Researcher: The target is a BD-FAE-like domain-containing protein from Pseudomonadota: MYRHLTSQDAIDREYNPRLLAADMGAVVAGWAERSAETRRTCGHRLRRSFGPTLAEYLHVFPADAPNAPIHVFIHGGYWRAFSADDFSFVAEAGLNRGVTTVVINHDLCPRVRIAEITRQARAALAWVWRNAPDFGGDRRRIVVSGHSAGGHLAGRLLATDWERIYGLPADVIKGALPISGLFDLEPLRWSWLQPVLQLTGDDVAGESPIRRLPSRPVRVIAAVGGLESAEFHRQTSDYADALTAMGSTAEMLDIEGRNHFTVLDDLADPAGPLWLAVERLLNG

The starting minibinder is: MDEFDKIIQAYSFFMQDAHSALFEALENIDDDDLREELEDEAEEIISEIRIPMLRFFKENGFDF

This is the structural model for those sequences.
Amino acid sequence: MYRHLTSQDAIDREYNPRLLAADMGAVVAGWAERSAETRRTCGHRLRRSFGPTLAEYLHVFPADAPNAPIHVFIHGGYWRAFSADDFSFVAEAGLNRGVTTVVINHDLCPRVRIAEITRQARAALAWVWRNAPDFGGDRRRIVVSGHSAGGHLAGRLLATDWERIYGLPADVIKGALPISGLFDLEPLRWSWLQPVLQLTGDDVAGESPIRRLPSRPVRVIAAVGGLESAEFHRQTSDYADALTAMGSTAEMLDIEGRNHFTVLDDLADPAGPLWLAVERLLNG
Amino acid sequence: MDEFDKIIQAYSFFMQDAHSALFEALENIDDDDLREELEDEAEEIISEIRIPMLRFFKENGFDF
């Protein structure tokens, strides 16, 4: 199957974070409620289309400061669940700290494949760079974070040839914070998710960030909740190690006492260790 | 796929489809200021539907 995991049950125990998070339902409901409040109270928020499909939209939560740095957030849900609307609460820290937050949306499996989702995330980042002056953002200071499947997408964005494909600066992303990310997709081919994801060997080779490392030095803080499975910890440490071996600046950040879902509270909190990591990436 | 996976999939597609239907209809409005105002209202409607849907699933044992 994959490494020492010799059955689907063994893979699913490691890769289905619901099995280690008794509070998942309450946390997810809280995200939606906090996000509705964030949208209701942010009078300058914007919704913008960045591509040809109706799911290709993003929300901008402008900081109350001119020429603010930009934090782009990519949501999780194993490429098949949620929308940007569930994650507006992530903007709470940036609104307090003078950082503009952009929450991107994308289409979902099985309606599209992961490679198309990667294309949409790339298009969203290109839109942000091209339009940042229009919403008061500093396009020279863009960092990307992503949760779970969004952490995978953050890794895919780091390895993009921005100059050749999009006409953007090669260093358009100043740093990335993948949170509870997936960097080798092979185990998911053997998981309960395979009917929805329909991963092939070519998809694993092409869409696994650890198999398609950036061709330029990058800055990464790769985070994982302390209560997450051994495989989520290993995925995080292996990606940070692979980046460092290739000449990038990468570190692992273990978030004590957090599971796969509660870890996002530390990104939304301006005093939280994940938000402080965003600020470190912005200032470095 | 177990019942949890069916529910999370149904929720996600329902919310995306409802969002798409409203914004597709609004794309046809030529007045930019009116269109943006209606788009803001549409997002508020979608937000208001989301919360009772999640509560309904949680109360019926479909935590995700």
């Amino acid at each position: 199957m994959y490494r020492h995991l010799t059955s689907q049950d063994a893979i699913d125990r490691e890769y289905n974070p619901r099995l280690l998070a008794a509070d998942m339902g309450a946390v997810v409901a809280g995200w939606a409620e906090r996000s509705a409040e964030t949208r209701r109270t942010c009078g300058h928020r914007l919704r913008r289309s960045f591509g040809p499909t109706l799911a290709e939209y993003l929300h901008v939560f402008p900081a109350d400061a001119p020429n603010a740095p930009i934090h782009v957030f990519i949501h999780g849900g194993y490429w098949r669940a949620f929308s940007a609307d569930d994650f507006s609460f992530v903007a709470e820290a940036g609104l307090n700290r003078g950082v503009t937050t952009v929450v991107i949306n994308h289409d979902l499996c099985p309606r599209v494949r992961i490679a198309e989702i990667t294309r949409q995330a790339r298009a969203a980042l290109a839109w942000v760079w091209r339009n940042a002056p229009d919403f008061g953002g500093d396009r020279r200071r863009i960092v990307v974070s992503g949760h779970s499947a969004g952490g995978h997408l953050a890794g895919r964005l780091l390895a993009t040839d921005w100059e050749r494909i999009y006409g953007l600066p090669a260093d358009v992303i100043k740093g990335a914070l993948p949170i509870s990310g997936l960097f080798d997709l092979e185990p998911l081919r053997w998981s309960w998710l395979q009917p929805v994801l329909q991963l092939t060997g070519d998809d694993v080779a092409g869409e696994s960030p650890i198999r398609r490392l950036p061709s330029r030095p990058v800055r990464v803080i790769a985070a994982v909740g302390g209560l997450e499975s051994a495989e989520f910890h290993r995925q995080t440490s292996d990606y940070a190690d692979a980046l460092t071996a290739m000449g990038s600046t990468a570190e692992m950040l273990d978030i004590e006492g957090r599971n796969h879902f509660t870890v996002l509270d530390d990104l939304a909190d301006p005093a939280g260790p994940l938000w402080l990591a965003v600020e470190r990436l912005l200032n470095g | 796929m177990d019942e949890f996976d069916k529910i999370i999939q149904a929720y996600s597609f329902f919310m995306q489809d409802a969002h798409s239907a409203l914004f597709e209809a609004l794309e046809n409005i030529d007045d930019d200021d009116l269109r943006e105002e209606l788009e803001d209202e549409a997002e508020e409607i979608i937000s208001e539907i989301r919360i009772p849907m999640l509560r309904f699933f949680k109360e019926n044992g479909f935590d995700f």

All structures and binding outcomes here are computed predictions, with no experimental measurements behind them.

What does Asp5Phe/Asp17Met/Glu27Asp, in the binder's first helix, do in round one?

Modeller: It is predicted to be strongly deleterious. Binder Asp5 and Asp17 start with salt bridges to target Arg80 and Arg111 respectively, while Glu27 only grazes the target. The mutant cannot be placed reliably, plausibly because its hydrophobic replacements cannot pair with those arginines.

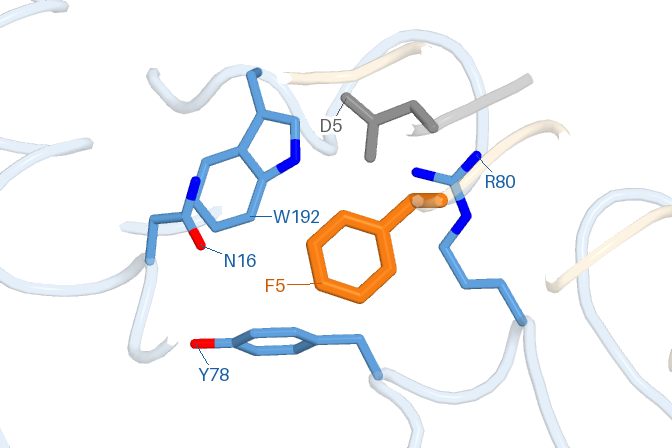
Asp5Phe, with the old side chain gray, the new one orange, and target residues including Arg80 and Trp192 blue. Only one of the repeated predictions is pictured each time, with dashes for its possible hydrogen bonds; the text counts only contacts that most of the models share.

Researcher: Back on the starting design, what about Phe23Asp/Ile46Met, one in each helix?

Modeller: That pair is predicted to be deleterious. Binder Phe23 originally rests against target Arg47, and binder Ile46 hardly reaches target Asp85. Losing the aromatic face against arginine may matter, but there is no dependable structure to show it.

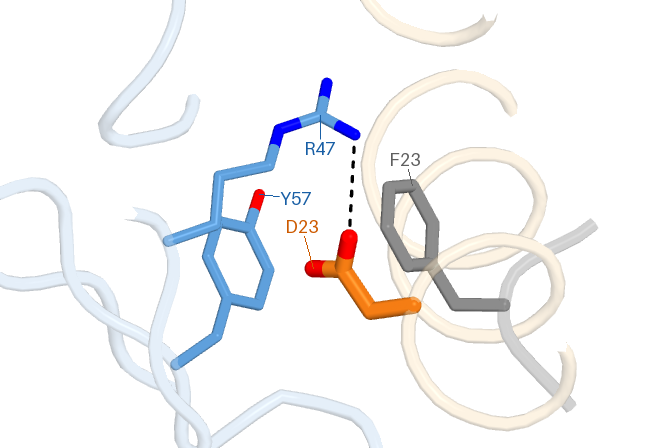
Phe23Asp beside target Arg47 and Tyr57.

Researcher: And Ser20Asp/Arg55Lys/Asp63Gly, spanning both helices and the tail?

Modeller: This is predicted to be strongly beneficial and becomes the best design so far. Binder Asp20 lies against target Leu54 as serine did, position 55 still lacks a steady partner, and position 63 leaves target Gly25 to brush Arg18. Elsewhere, binder Gln16 gains a hydrogen bond to target Asp107, and binder Lys58 meets target Ala26. These modest shifts don't explain so large a gain.

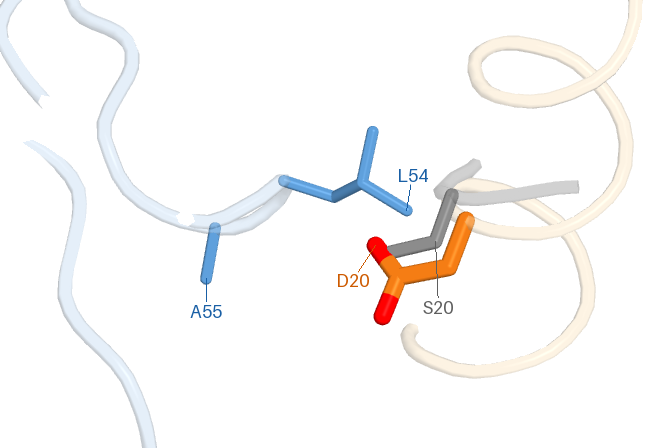
Ser20Asp near target Leu54 and Ala55.

Researcher: Building on that, how does Phe4Lys/Glu24Ile/Glu48Phe fare?

Modeller: The prediction is strongly deleterious, with no trustworthy binding arrangement. Beforehand, binder Phe4 touches target Arg18 and Met24, binder Glu24 touches target Leu54, and Glu48, in the second helix, has no stable partner. Lysine might repel Arg18, though its effect isn't isolated.

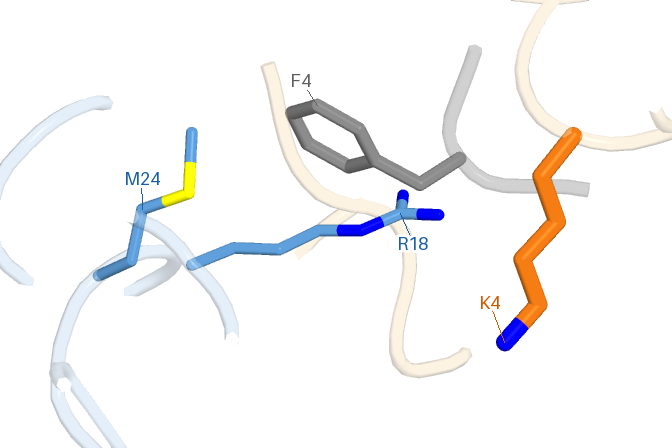
Phe4Lys with target Arg18 and Met24.

Researcher: What about Gln9Leu/Lys58Ala, one per helix?

Modeller: It is predicted to be neutral and isn't kept. Binder Gln9 only skims the target here, whereas leucine settles against target Pro110. Binder position 58 shifts from target Ala26 to Gly25. New packing may be offset by the salt bridges lost to target Arg18 and Arg80.

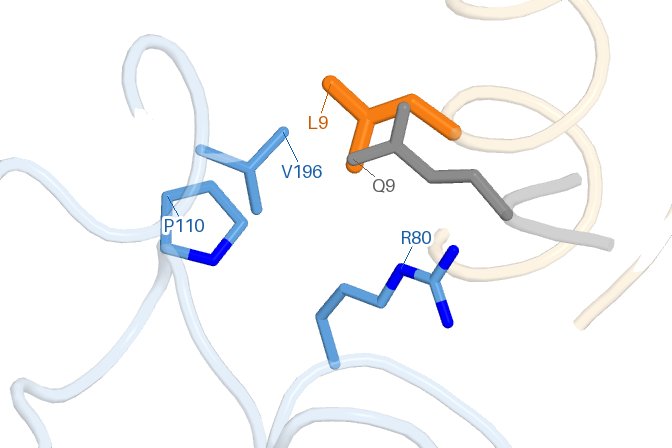
Gln9Leu among target Arg80, Pro110 and Val196.

Researcher: How do the hydrophobic swaps Phe4Leu/Ile8Val/Leu54Trp compare?

Modeller: Together they are predicted to be strongly deleterious. Binder Leu4 retains only a glancing contact with target Arg18, and binder Val8 no longer reaches target Phe82. In the second helix, binder Trp54 spreads from target Ala29 onto Val28 and Phe82, but hydrogen bonds disappear elsewhere. Added bulk there apparently cannot make up for the losses.

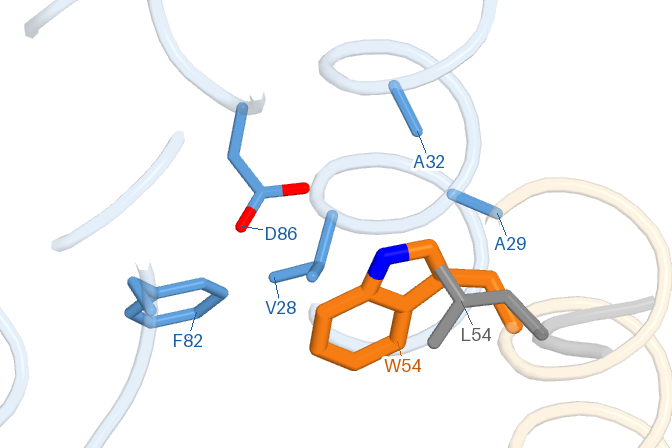
Binder Leu54Trp facing target Val28, Ala29 and Phe82.

Researcher: The next round brings Asp5Glu/Ser47Asp, again one per helix.

Modeller: The pair is predicted to be strongly beneficial and is carried forward. Binder Glu5 keeps the salt bridge to target Arg80 and the hydrogen bond to Trp192, and now also leans on that tryptophan. Binder Asp47 replaces serine's hydrogen bond to target Arg39 with a salt bridge and touches Ala36. Binder Asp40 also pairs with target Arg45, so better charge matching is a likely contributor.

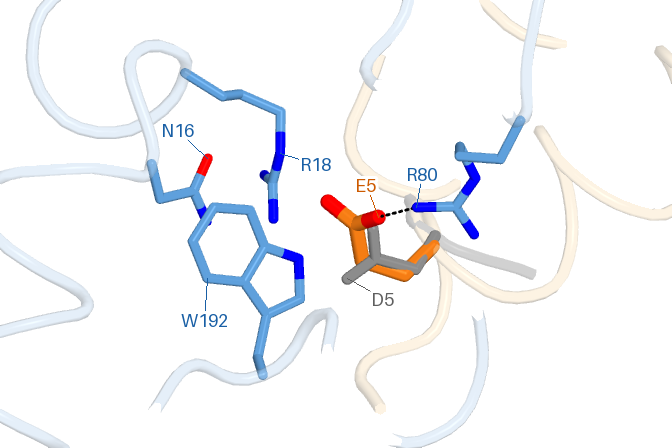
Asp5Glu near target Arg18, Arg80 and Trp192.

Researcher: From there, what does Phe4Glu/Tyr11Asn do in the first helix?

Modeller: It is predicted to be strongly deleterious. Binder Glu4 forms a salt bridge with target Arg18 but gives up the ring's packing against Arg18 and Met24. Binder Asn11 loses tyrosine's faint contact with target Asp86. An exposed charge pair may be a poor substitute for aromatic packing, although either mutation could be responsible.

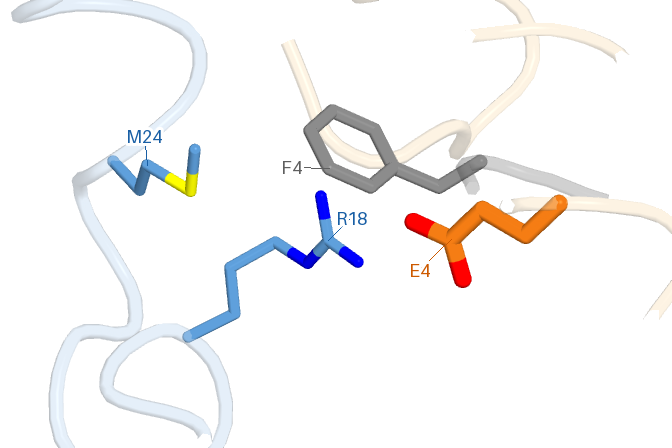
Phe4Glu beside target Arg18 and Met24.

Researcher: And Asp47Ala alone?

Modeller: Strongly deleterious, according to the prediction. The binder's alanine cannot form the salt bridge to target Arg39 and loses contact with Ala36, while binder Glu43 sits near the like-charged target Asp85. This single mutation supports a substantial role for the acid at 47.

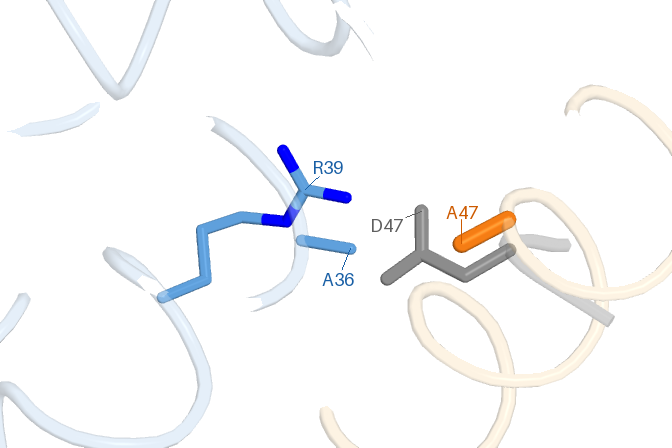
Asp47Ala opposite target Ala36 and Arg39.

Researcher: What happens with Glu5Asp/Gln9Leu?

Modeller: The combination is predicted to be deleterious. Binder Asp5 preserves glutamate's contacts. Binder Gln9, however, by now hydrogen-bonds to target Arg80 and the Cys109 backbone, and leucine trades those bonds for contact with target Val196. That points toward position 9 without isolating it.

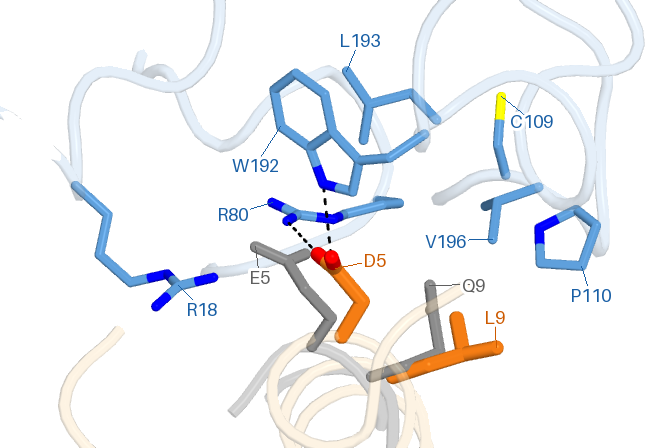
Glu5Asp/Gln9Leu with target Arg80, Cys109, Trp192 and Val196.

Researcher: What about Gln9Trp by itself?

Modeller: That is also predicted to be deleterious. The binder's tryptophan lies against target Pro110 but makes none of glutamine's hydrogen bonds. In this design, an amide seems to suit the nearby target backbone better than a large ring.

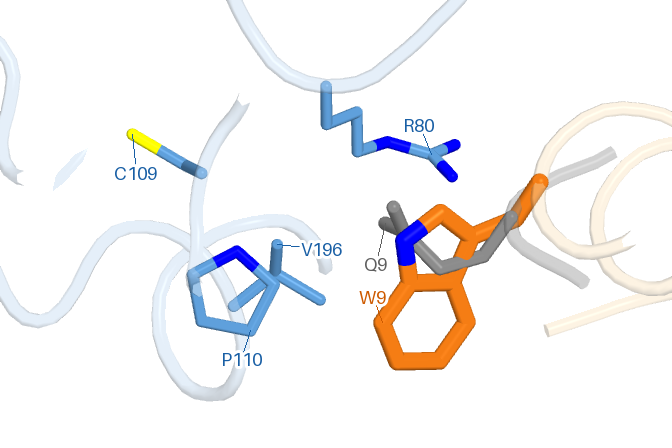
Gln9Trp near target Arg80, Cys109 and Pro110.

Researcher: How does the binder take Asp17Trp/Leu54Phe?

Modeller: The predicted effect is deleterious. Binder Trp17 loses the salt bridge to target Arg111, although binder Asp20 picks one up. Binder Phe54 extends from target Ala29 to Val28 and Ala32, while binder Gln9 loses its hydrogen bonds. The polar losses may outweigh the broader packing.

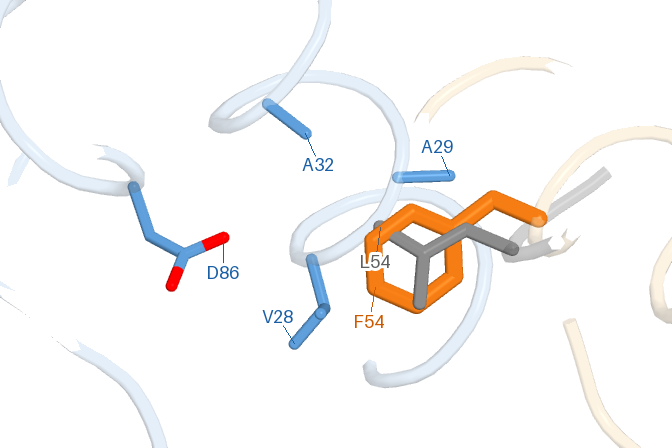
Binder Leu54Phe against target Val28, Ala29 and Ala32.

Researcher: And Phe13Ile/Ile46Val, midway along each helix?

Modeller: This round is predicted to be neutral, so the best design so far stands. Binder Ile13 gives up phenylalanine's contacts with target Leu108, Pro110 and Arg111, while binder position 46 remains marginal. New contacts from binder Gln16 and Asp20 to target Arg111 may compensate.

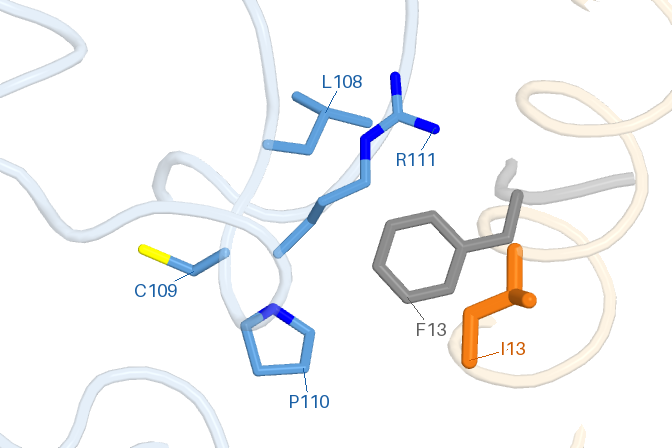
Phe13Ile beside target Leu108, Pro110 and Arg111.

Researcher: What does Lys58Ala do on its own?

Modeller: It is predicted to be beneficial and is kept. Near the end of the binder's second helix, alanine sits against target Gly25, whereas lysine touched Ala26. A short side chain may fit these small residues better, though contacts also rearrange around the binder's N-terminus. Gln9Leu may have masked this benefit earlier, but the surrounding design differed too.

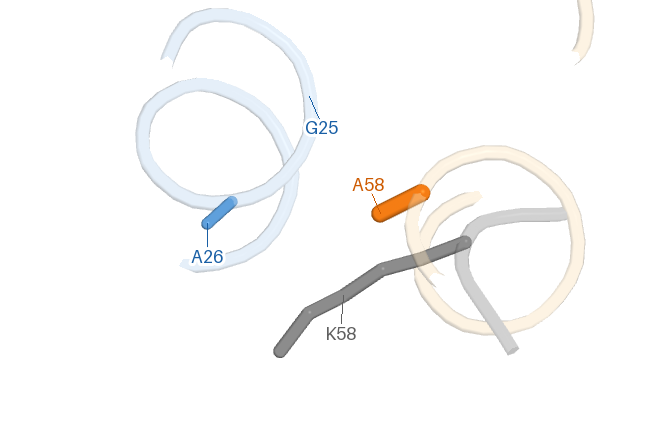
Lys58Ala next to target Gly25 and Ala26.

Researcher: With that included, what about Glu5Ile/Asp20Leu?

Modeller: Those mutations are predicted to be strongly deleterious. Binder Ile5 loses the salt bridge to target Arg80 and the hydrogen bond to Trp192. Binder Leu20 reaches beyond target Leu54 to Ala55 and Tyr57, which apparently doesn't repay the loss of the acids.

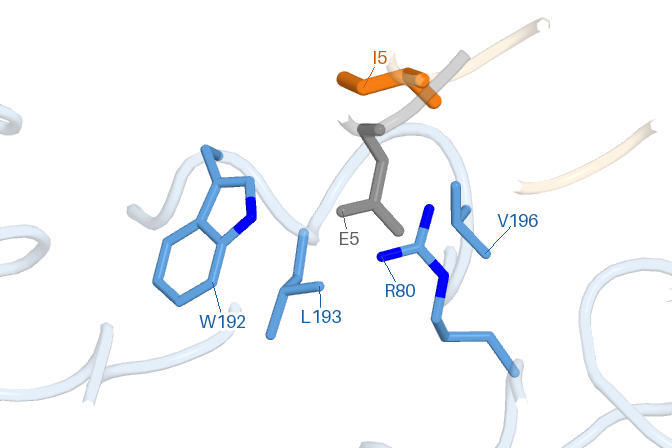
Glu5Ile among target Arg80, Trp192 and Val196.

Researcher: Which design is best overall?

Modeller: The one carrying Asp5Glu/Ser20Asp/Ser47Asp/Arg55Lys/Lys58Ala/Asp63Gly. Relative to the start, the set is predicted to be strongly beneficial, with a confidently modelled interface. Its sequence is: MDEFEKIIQAYSFFMQDAHDALFEALENIDDDDLREELEDEAEEIIDEIRIPMLKFFAENGFGF

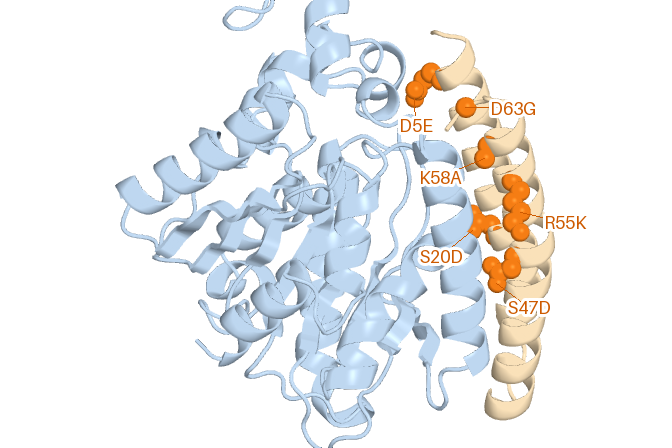
The final complex, with the target pale blue, the binder pale orange and side chains that differ from the start as orange spheres.

Researcher: What does this target want from a binder?

Modeller: The predictions favor acids facing its arginines. The clearest case is binder Asp47 with target Arg39. Combined mutations also support an acid at binder position 5 for target Arg80 and Trp192, and at 17 for target Arg111. Binder Gln16 adds hydrogen bonds, and binder Asp40 and Glu43 pair with target Arg45.

For packing, the predictions favor a small alanine at binder position 58 and retaining binder Phe4, Ile8, Phe23 and Leu54, although those four are only ever changed alongside others. Binder Phe13 appears more tolerant. Glutamine is preferred to tryptophan at binder position 9, even though its hydrogen bonds don't persist in the final model. The predictions argue against putting a charge at position 4, or trading the arginine-facing acids for hydrophobic side chains.